# Nanobody replacements against a Segatella copri HNH domain-containing protein

Target sequence: MGNSIKVNQKELISLWNKAKKVEGKPPAIWRKDIAGAWIRYDQYGKRTPYGWEVSYIRPLSKGGNRDFDNLQLLHWRNNKYKGEDYPVCRTCVSSDGNVNIEKIRIWQIE

Starting nanobody sequence: QVQLVESGGGLVQAGGSLRLSCTASGYTLEDLVAAWYRQAPGKERELVAAITPEGKPLYADSVKGRFTISRDNTKNTVSLQMDSLKPEDTAVYYCNAFDDSGYYKPILDFWGQGTQVTVSS

The target is an HNH domain-containing protein from Segatella copri, possibly just one domain of it. The site combines strand residues, including V88, C89, R90, E102, I104 and I106 or their immediate neighbours, with loop residues such as R58, K62, Y86 and P87. At the start, binder V33, L47, A50, L58, F98 and I107 supply much of the packing, while binder E46, D61 and D109 form salt bridges with target K62, R58 and R90, respectively.

All structures and binding effects here are computed, and would need experiments to confirm them. Numbering is sequential along each chain and follows no antibody scheme. Each round makes one replacement in the parent, the best binder so far.

## Round 1: D99E

Binder D99, in CDR3, only grazes target I104. The predicted verdict on D99E is much worse binding, and the parent stays. The variant has no reliable pose. Glutamate keeps the charge but adds a carbon, so side-chain length may matter to the loop's own shape.

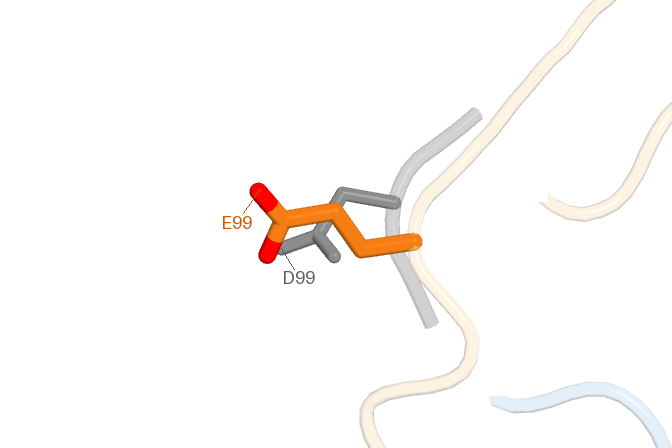
D99E, with no target residue near enough to draw; close-ups show the old side chain in gray, the new in orange and target residues in blue. Each close-up shows one of several predicted models, with close polar atoms joined by dashes; the text counts only contacts that most of the models share.

## Round 2: K105Y

Binder K105, in CDR3, has no lasting contact with the target. Basically, K105Y leaves predicted binding where it is, and is not kept. Tyrosine finds no steady partner either, which probably explains the tolerance. Elsewhere, binder L47 loses its contact with target C89.

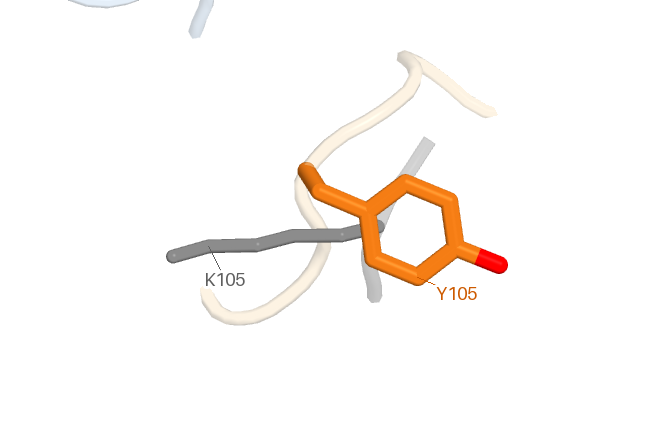
K105Y, with no target residue close enough to draw.

## Round 3: I107P

Binder I107, in CDR3, rests against target E102 and I104. Judged against the parent, I107P improves predicted binding, and it is carried forward.

Proline keeps both contacts, while binder L47 gains target D85 and binder D61 stops packing against target Y86. Because its ring restricts the backbone, proline may hold CDR3 in a shape that suits this surface.

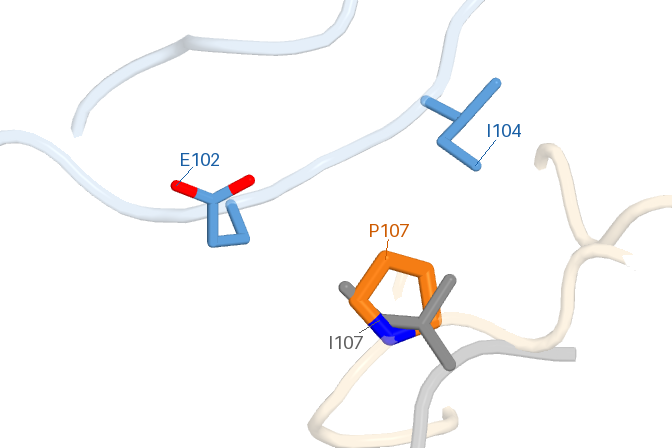
I107P beside target E102 and I104.

## Round 4: F98I

Binder F98, in CDR3, lies against target R90, I104 and I106. On this target, F98I is a predicted improvement, and it joins I107P in the parent.

Isoleucine keeps the two hydrophobic partners and lets go of R90. Binder D61 regains its packing with target Y86 and adds a backbone-to-backbone hydrogen bond to it. Binder L58 trades target I106 and Q108 for W107, and binder N96 loses its hydrogen bond to R90. The smaller side chain may fit the isoleucine pair better and let the whole nanobody settle differently.

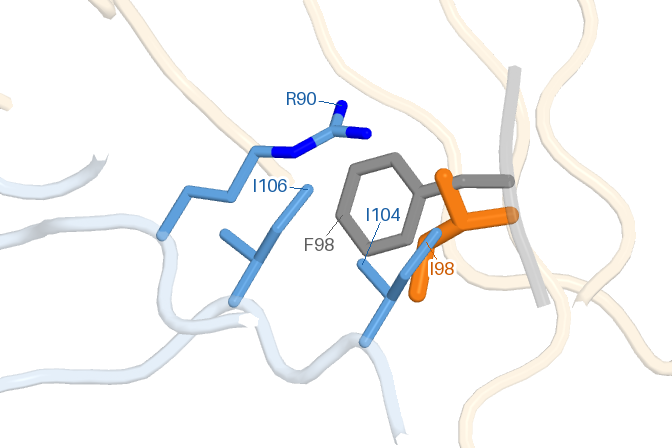
F98I among target R90, I104 and I106.

## Round 5: Y59L

Binder Y59, in CDR2, brushes target P87 and V88. The computed verdict on Y59L is steady binding, so tyrosine stays. Leucine makes the same faint contacts, although binder L58 loses target W107. The aromatic ring seems to contribute little here.

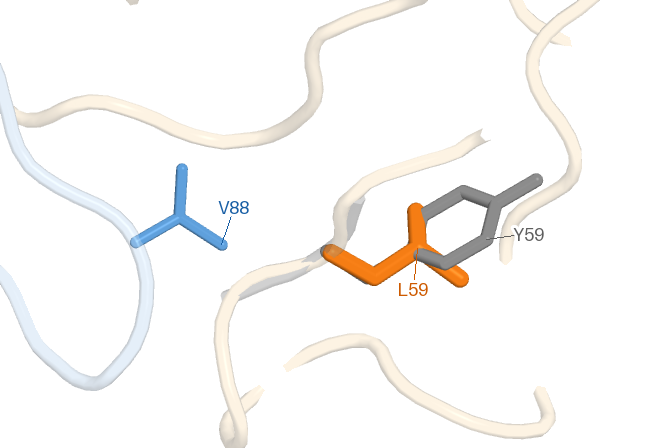
Y59L near target V88.

## Round 6: D109Y

Binder D109, in CDR3, forms a salt bridge with target R90 and leans on I104. Basically, D109Y pushes predicted binding far downward, and is dropped. The variant cannot be placed with confidence. Tyrosine removes the charge that pairs with arginine and adds bulk, and either could disrupt a closely fitted site.

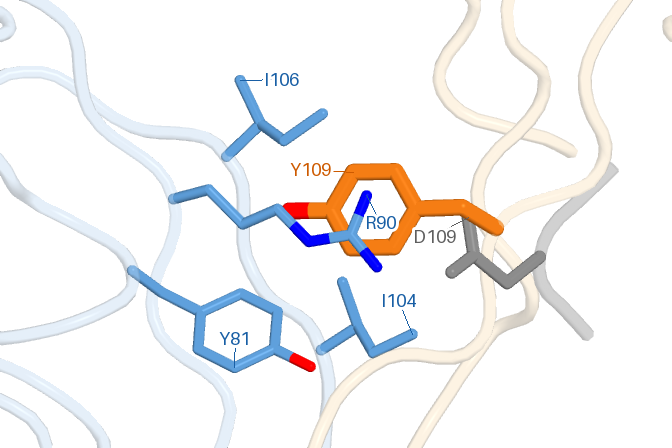
D109Y with target Y81, R90, I104 and I106.

## Round 7: D99N

This round returns to binder D99 and its slight contact with target I104. Against the parent, D99N gives greatly diminished predicted binding, and is set aside. No dependable pose emerges. Asparagine keeps the size and glutamate kept the charge, so the position appears to need both, perhaps to organize CDR3.

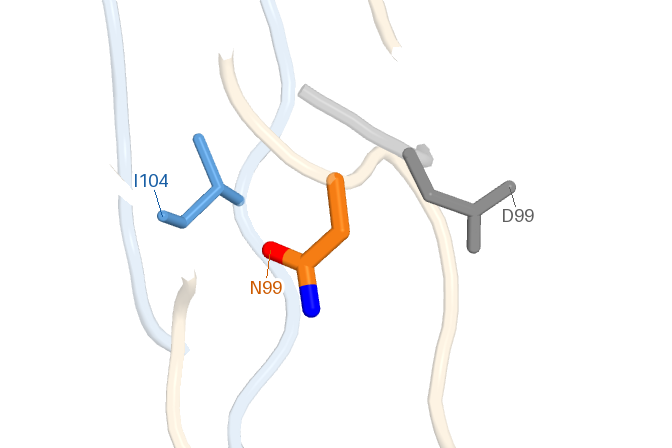
D99N near target I104.

## Round 8: G102S

Binder G102, in CDR3, only just reaches target K103. G102S is a large predicted impairment, so glycine remains. How the variant would sit is uncertain. Glycine allows backbone angles that other residues disfavor, and the loop may depend on that freedom.

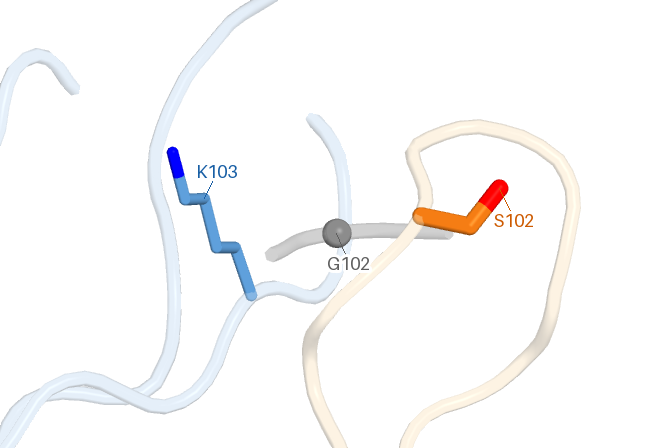
G102S near target K103.

## Round 9: L58V

Binder L58, in CDR2, packs against target V88 and W107. The modelled verdict on L58V is sharply worsened binding, and the parent is unchanged. There is no trustworthy pose to inspect. Valine is hydrophobic but shorter and branched next to the backbone, so it may fail to span these two strand residues.

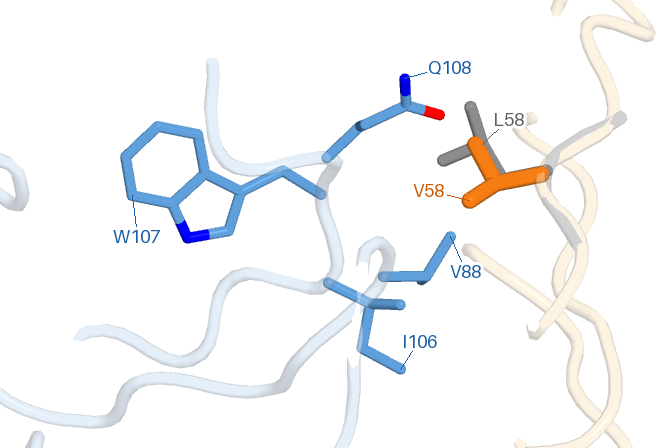
L58V with target V88, I106, W107 and Q108.

## Round 10: L58M

The same binder leucine, against target V88 and W107, now becomes methionine. Basically, L58M moves predicted binding neither way, so leucine stays. Methionine keeps both partners and also reaches target I106 and Q108. A nonpolar chain with enough reach seems sufficient, and the wider contact brings no evident gain.

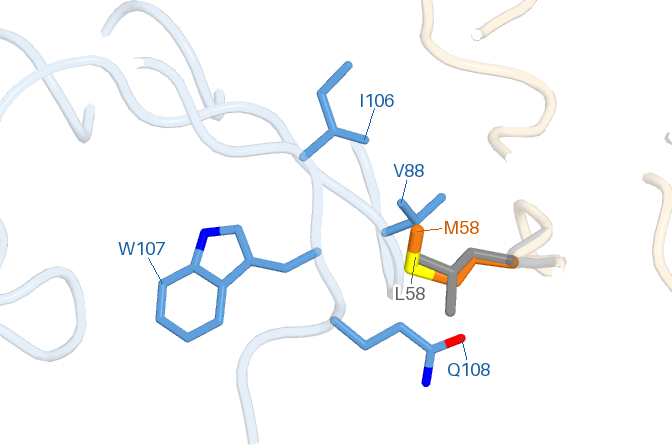
L58M with target V88, I106, W107 and Q108.

## Round 11: Y59N

Binder Y59, lightly touching target P87 and V88, is replaced with a small polar residue. Judged against the parent, Y59N makes no real change to predicted binding, and is not adopted. Asparagine skims the same pair. With aromatic, aliphatic and polar residues faring alike, this position looks peripheral.

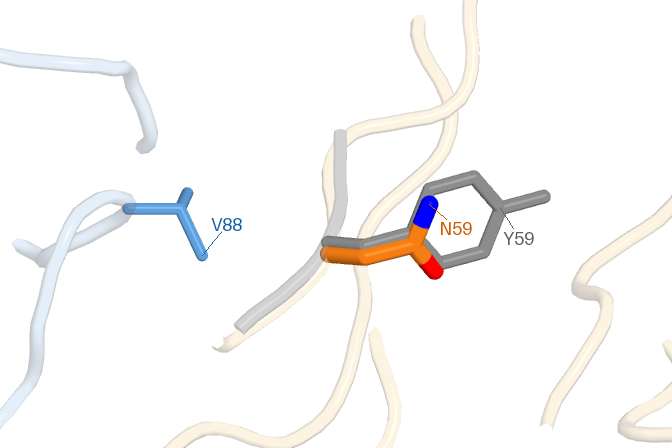
Y59N near target V88.

## Round 12: P107Y

Binder P107 sits against target E102 and I104. On this target, P107Y is a predicted impairment, and proline is retained. Tyrosine keeps E102 but loses I104, while binder I98 picks up target R105. Giving up proline's backbone restraint and compact fit against I104 is a plausible cause.

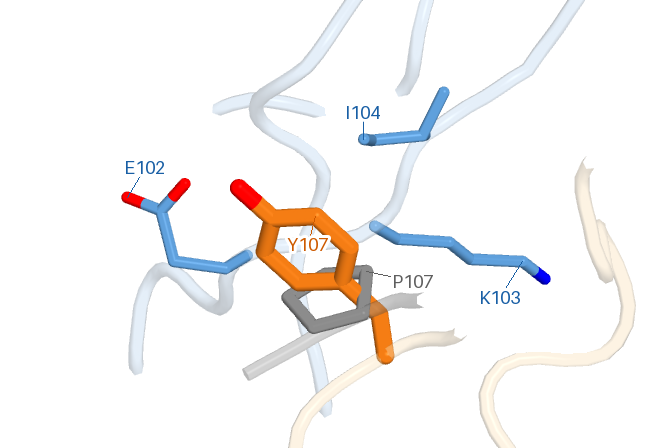
P107Y with target E102, K103 and I104.

## Round 13: A35P

Binder A35, in CDR1, makes marginal contact with target I106. The predicted verdict on A35P is worse binding, so alanine stays.

Proline packs against I106, binder L47 also reaches that residue, and binder N96 recovers its hydrogen bond to target R90. These gains do not explain the decline. Proline lacks a backbone NH and may disturb the nanobody's own strand here.

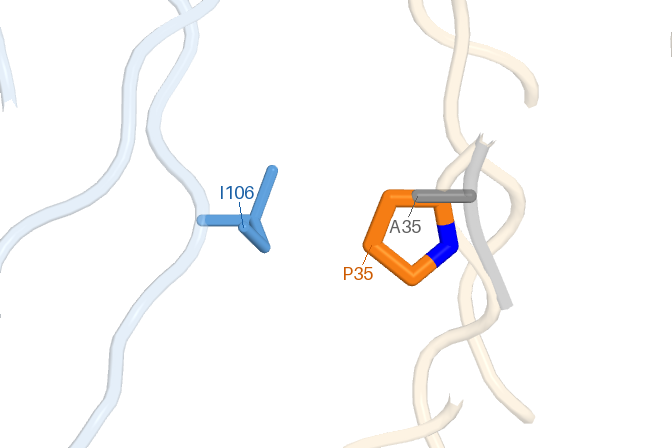
A35P beside target I106.

## Round 14: L58K

Binder L58, the partner of target V88 and W107, is exchanged for lysine. Basically, L58K sends predicted binding steeply downward, and is discarded. The variant finds no convincing pose. Lysine has reach, like the tolerated methionine, but its charged tip probably suits this hydrophobic patch poorly.

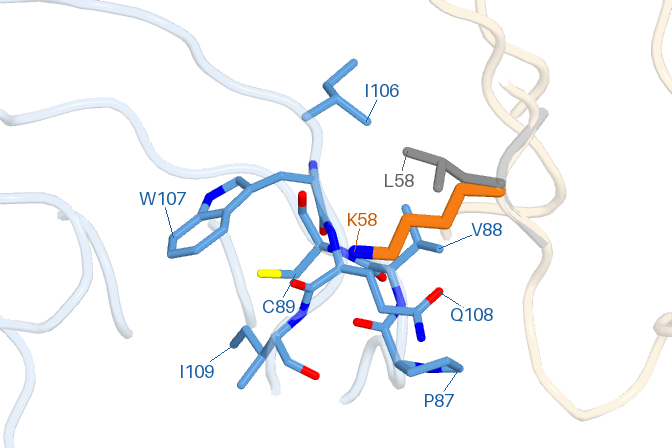
L58K with target P87, V88, C89, I106, W107, Q108 and I109.

## Round 15: L108I

Binder L108, in CDR3, hardly meets target I104. Compared with the parent, L108I greatly diminishes predicted binding, so leucine remains. Its placement becomes unreliable, which so slight a contact cannot explain. Moving the branch nearer the backbone may shift the neighbouring binder residues P107 and D109.

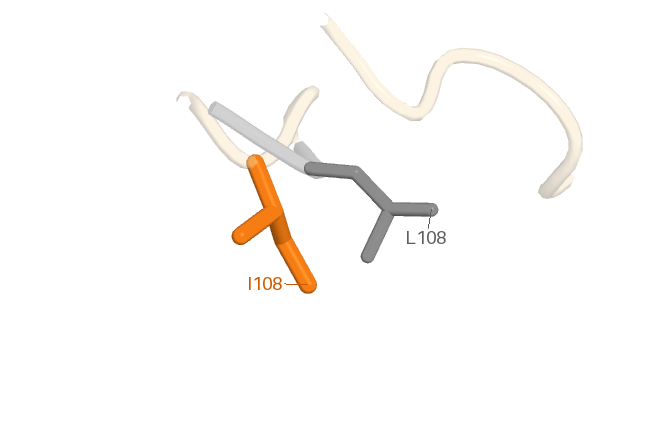
L108I, with no target residue within drawing range.

## Round 16: S101Y

Binder S101, in CDR3, sits at the fringe of target K103. S101Y is a predicted impairment, and is not kept. Tyrosine still only grazes K103, while binder N96 hydrogen-bonds to target R90 and binder I98 gains target R105. The contacts offer no clear reason for the loss, though the ring adds bulk without finding a partner.

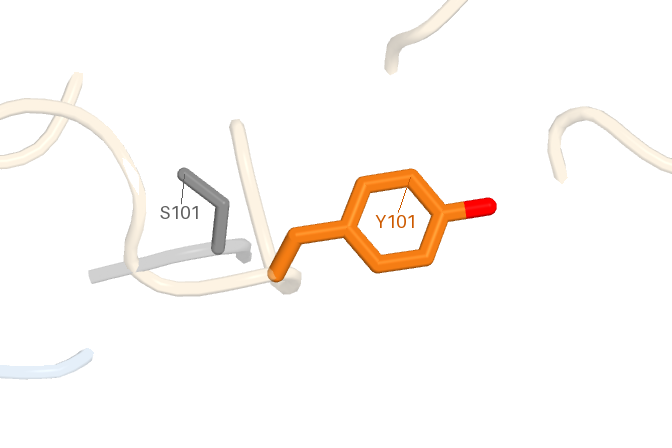
S101Y, with no target residue near enough to show.

## Round 17: D100N

Binder D100, in CDR3, lightly touches target K103 and I104. The computed verdict on D100N is much worse binding, and aspartate stays. No pose is well supported. The negative charge may help near the target's lysine or within the loop itself, although the parent shows no salt bridge to the target here.

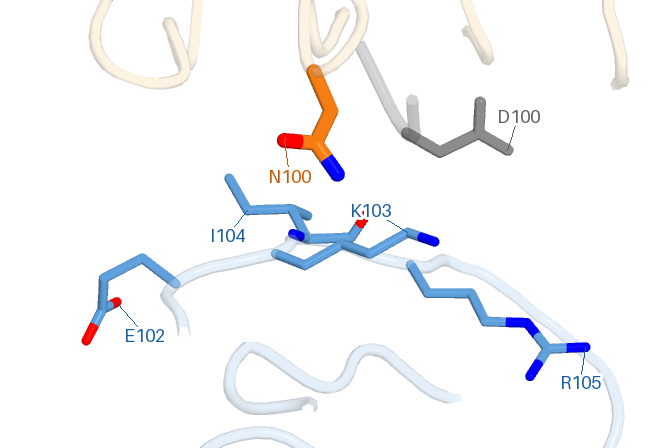
D100N with target E102, K103, I104 and R105.

## Round 18: D109E

Binder D109 pairs with target R90 and packs against I104. Basically, D109E drives predicted binding far downward, and is dropped. The variant has no dependable placement. Since glutamate keeps the charge yet fares as poorly as tyrosine, the salt bridge probably requires aspartate's short reach.

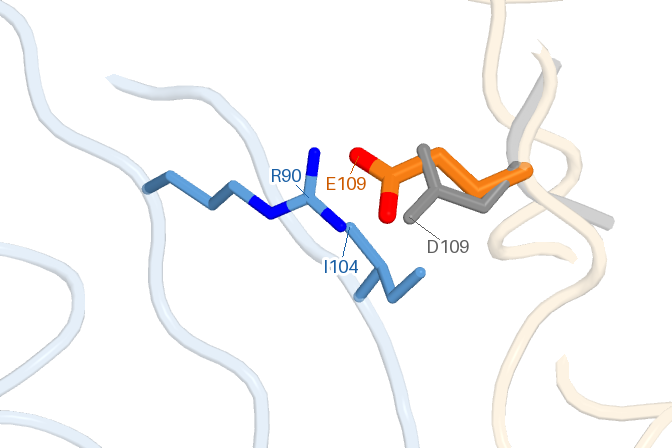
D109E beside target R90 and I104.

## Round 19: P107L

Binder P107, against target E102 and I104, becomes leucine. Judged against the parent, P107L greatly diminishes predicted binding, and proline stays. The pose is left in doubt. Isoleucine, tyrosine and leucine each trail proline, which suggests that its ring geometry matters more than hydrophobic bulk.

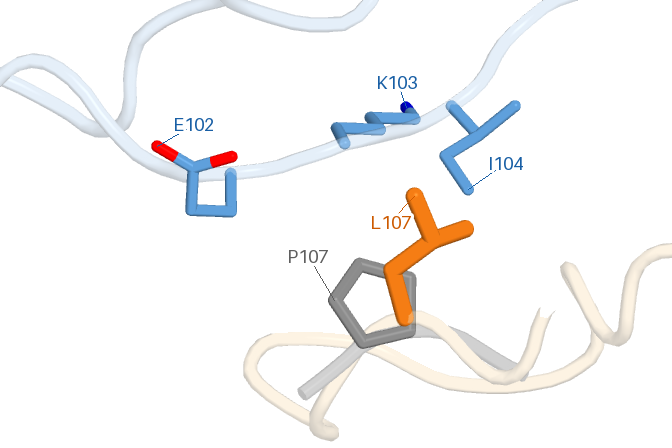
P107L with target E102, K103 and I104.

## The resulting design

The best design carries I107P and F98I. It is predicted to bind far better than the starting nanobody, with a confidently modelled interface.

Final nanobody sequence: QVQLVESGGGLVQAGGSLRLSCTASGYTLEDLVAAWYRQAPGKERELVAAITPEGKPLYADSVKGRFTISRDNTKNTVSLQMDSLKPEDTAVYYCNAIDDSGYYKPPLDFWGQGTQVTVSS

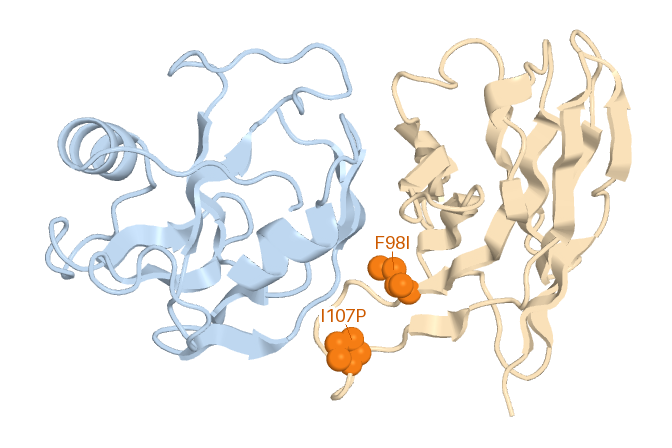
The whole final complex, with the target pale blue, the binder pale orange and the side chains that differ from the start as orange spheres.

## What the target wants

The predictions favor compact nonpolar side chains against target I104 and I106, with isoleucine at binder 98 and proline at 107. Against target V88 and W107, binder 58 needs an uncharged hydrophobic residue with reach, either leucine or methionine. Target R90 is best met by aspartate at binder 109, where neither glutamate nor tyrosine substitutes.

The modelled interface also rests on binder positions that were never varied. V33 packs against target I106, and L47 against target D85, V88 and C89. Acidic E46 and D61 pair with target K62 and R58, although E46 also lies near the like charge of target D85.

The predictions favor leaving binder D99, D100, S101, G102 and L108 alone despite their faint contacts, and avoiding proline at 35 and valine or lysine at 58. Binder positions 59 and 105 tolerate the replacements tried, without gain. Extra contacts alone are a poor guide on this surface, where side-chain fit and the shape of CDR3 appear to matter more.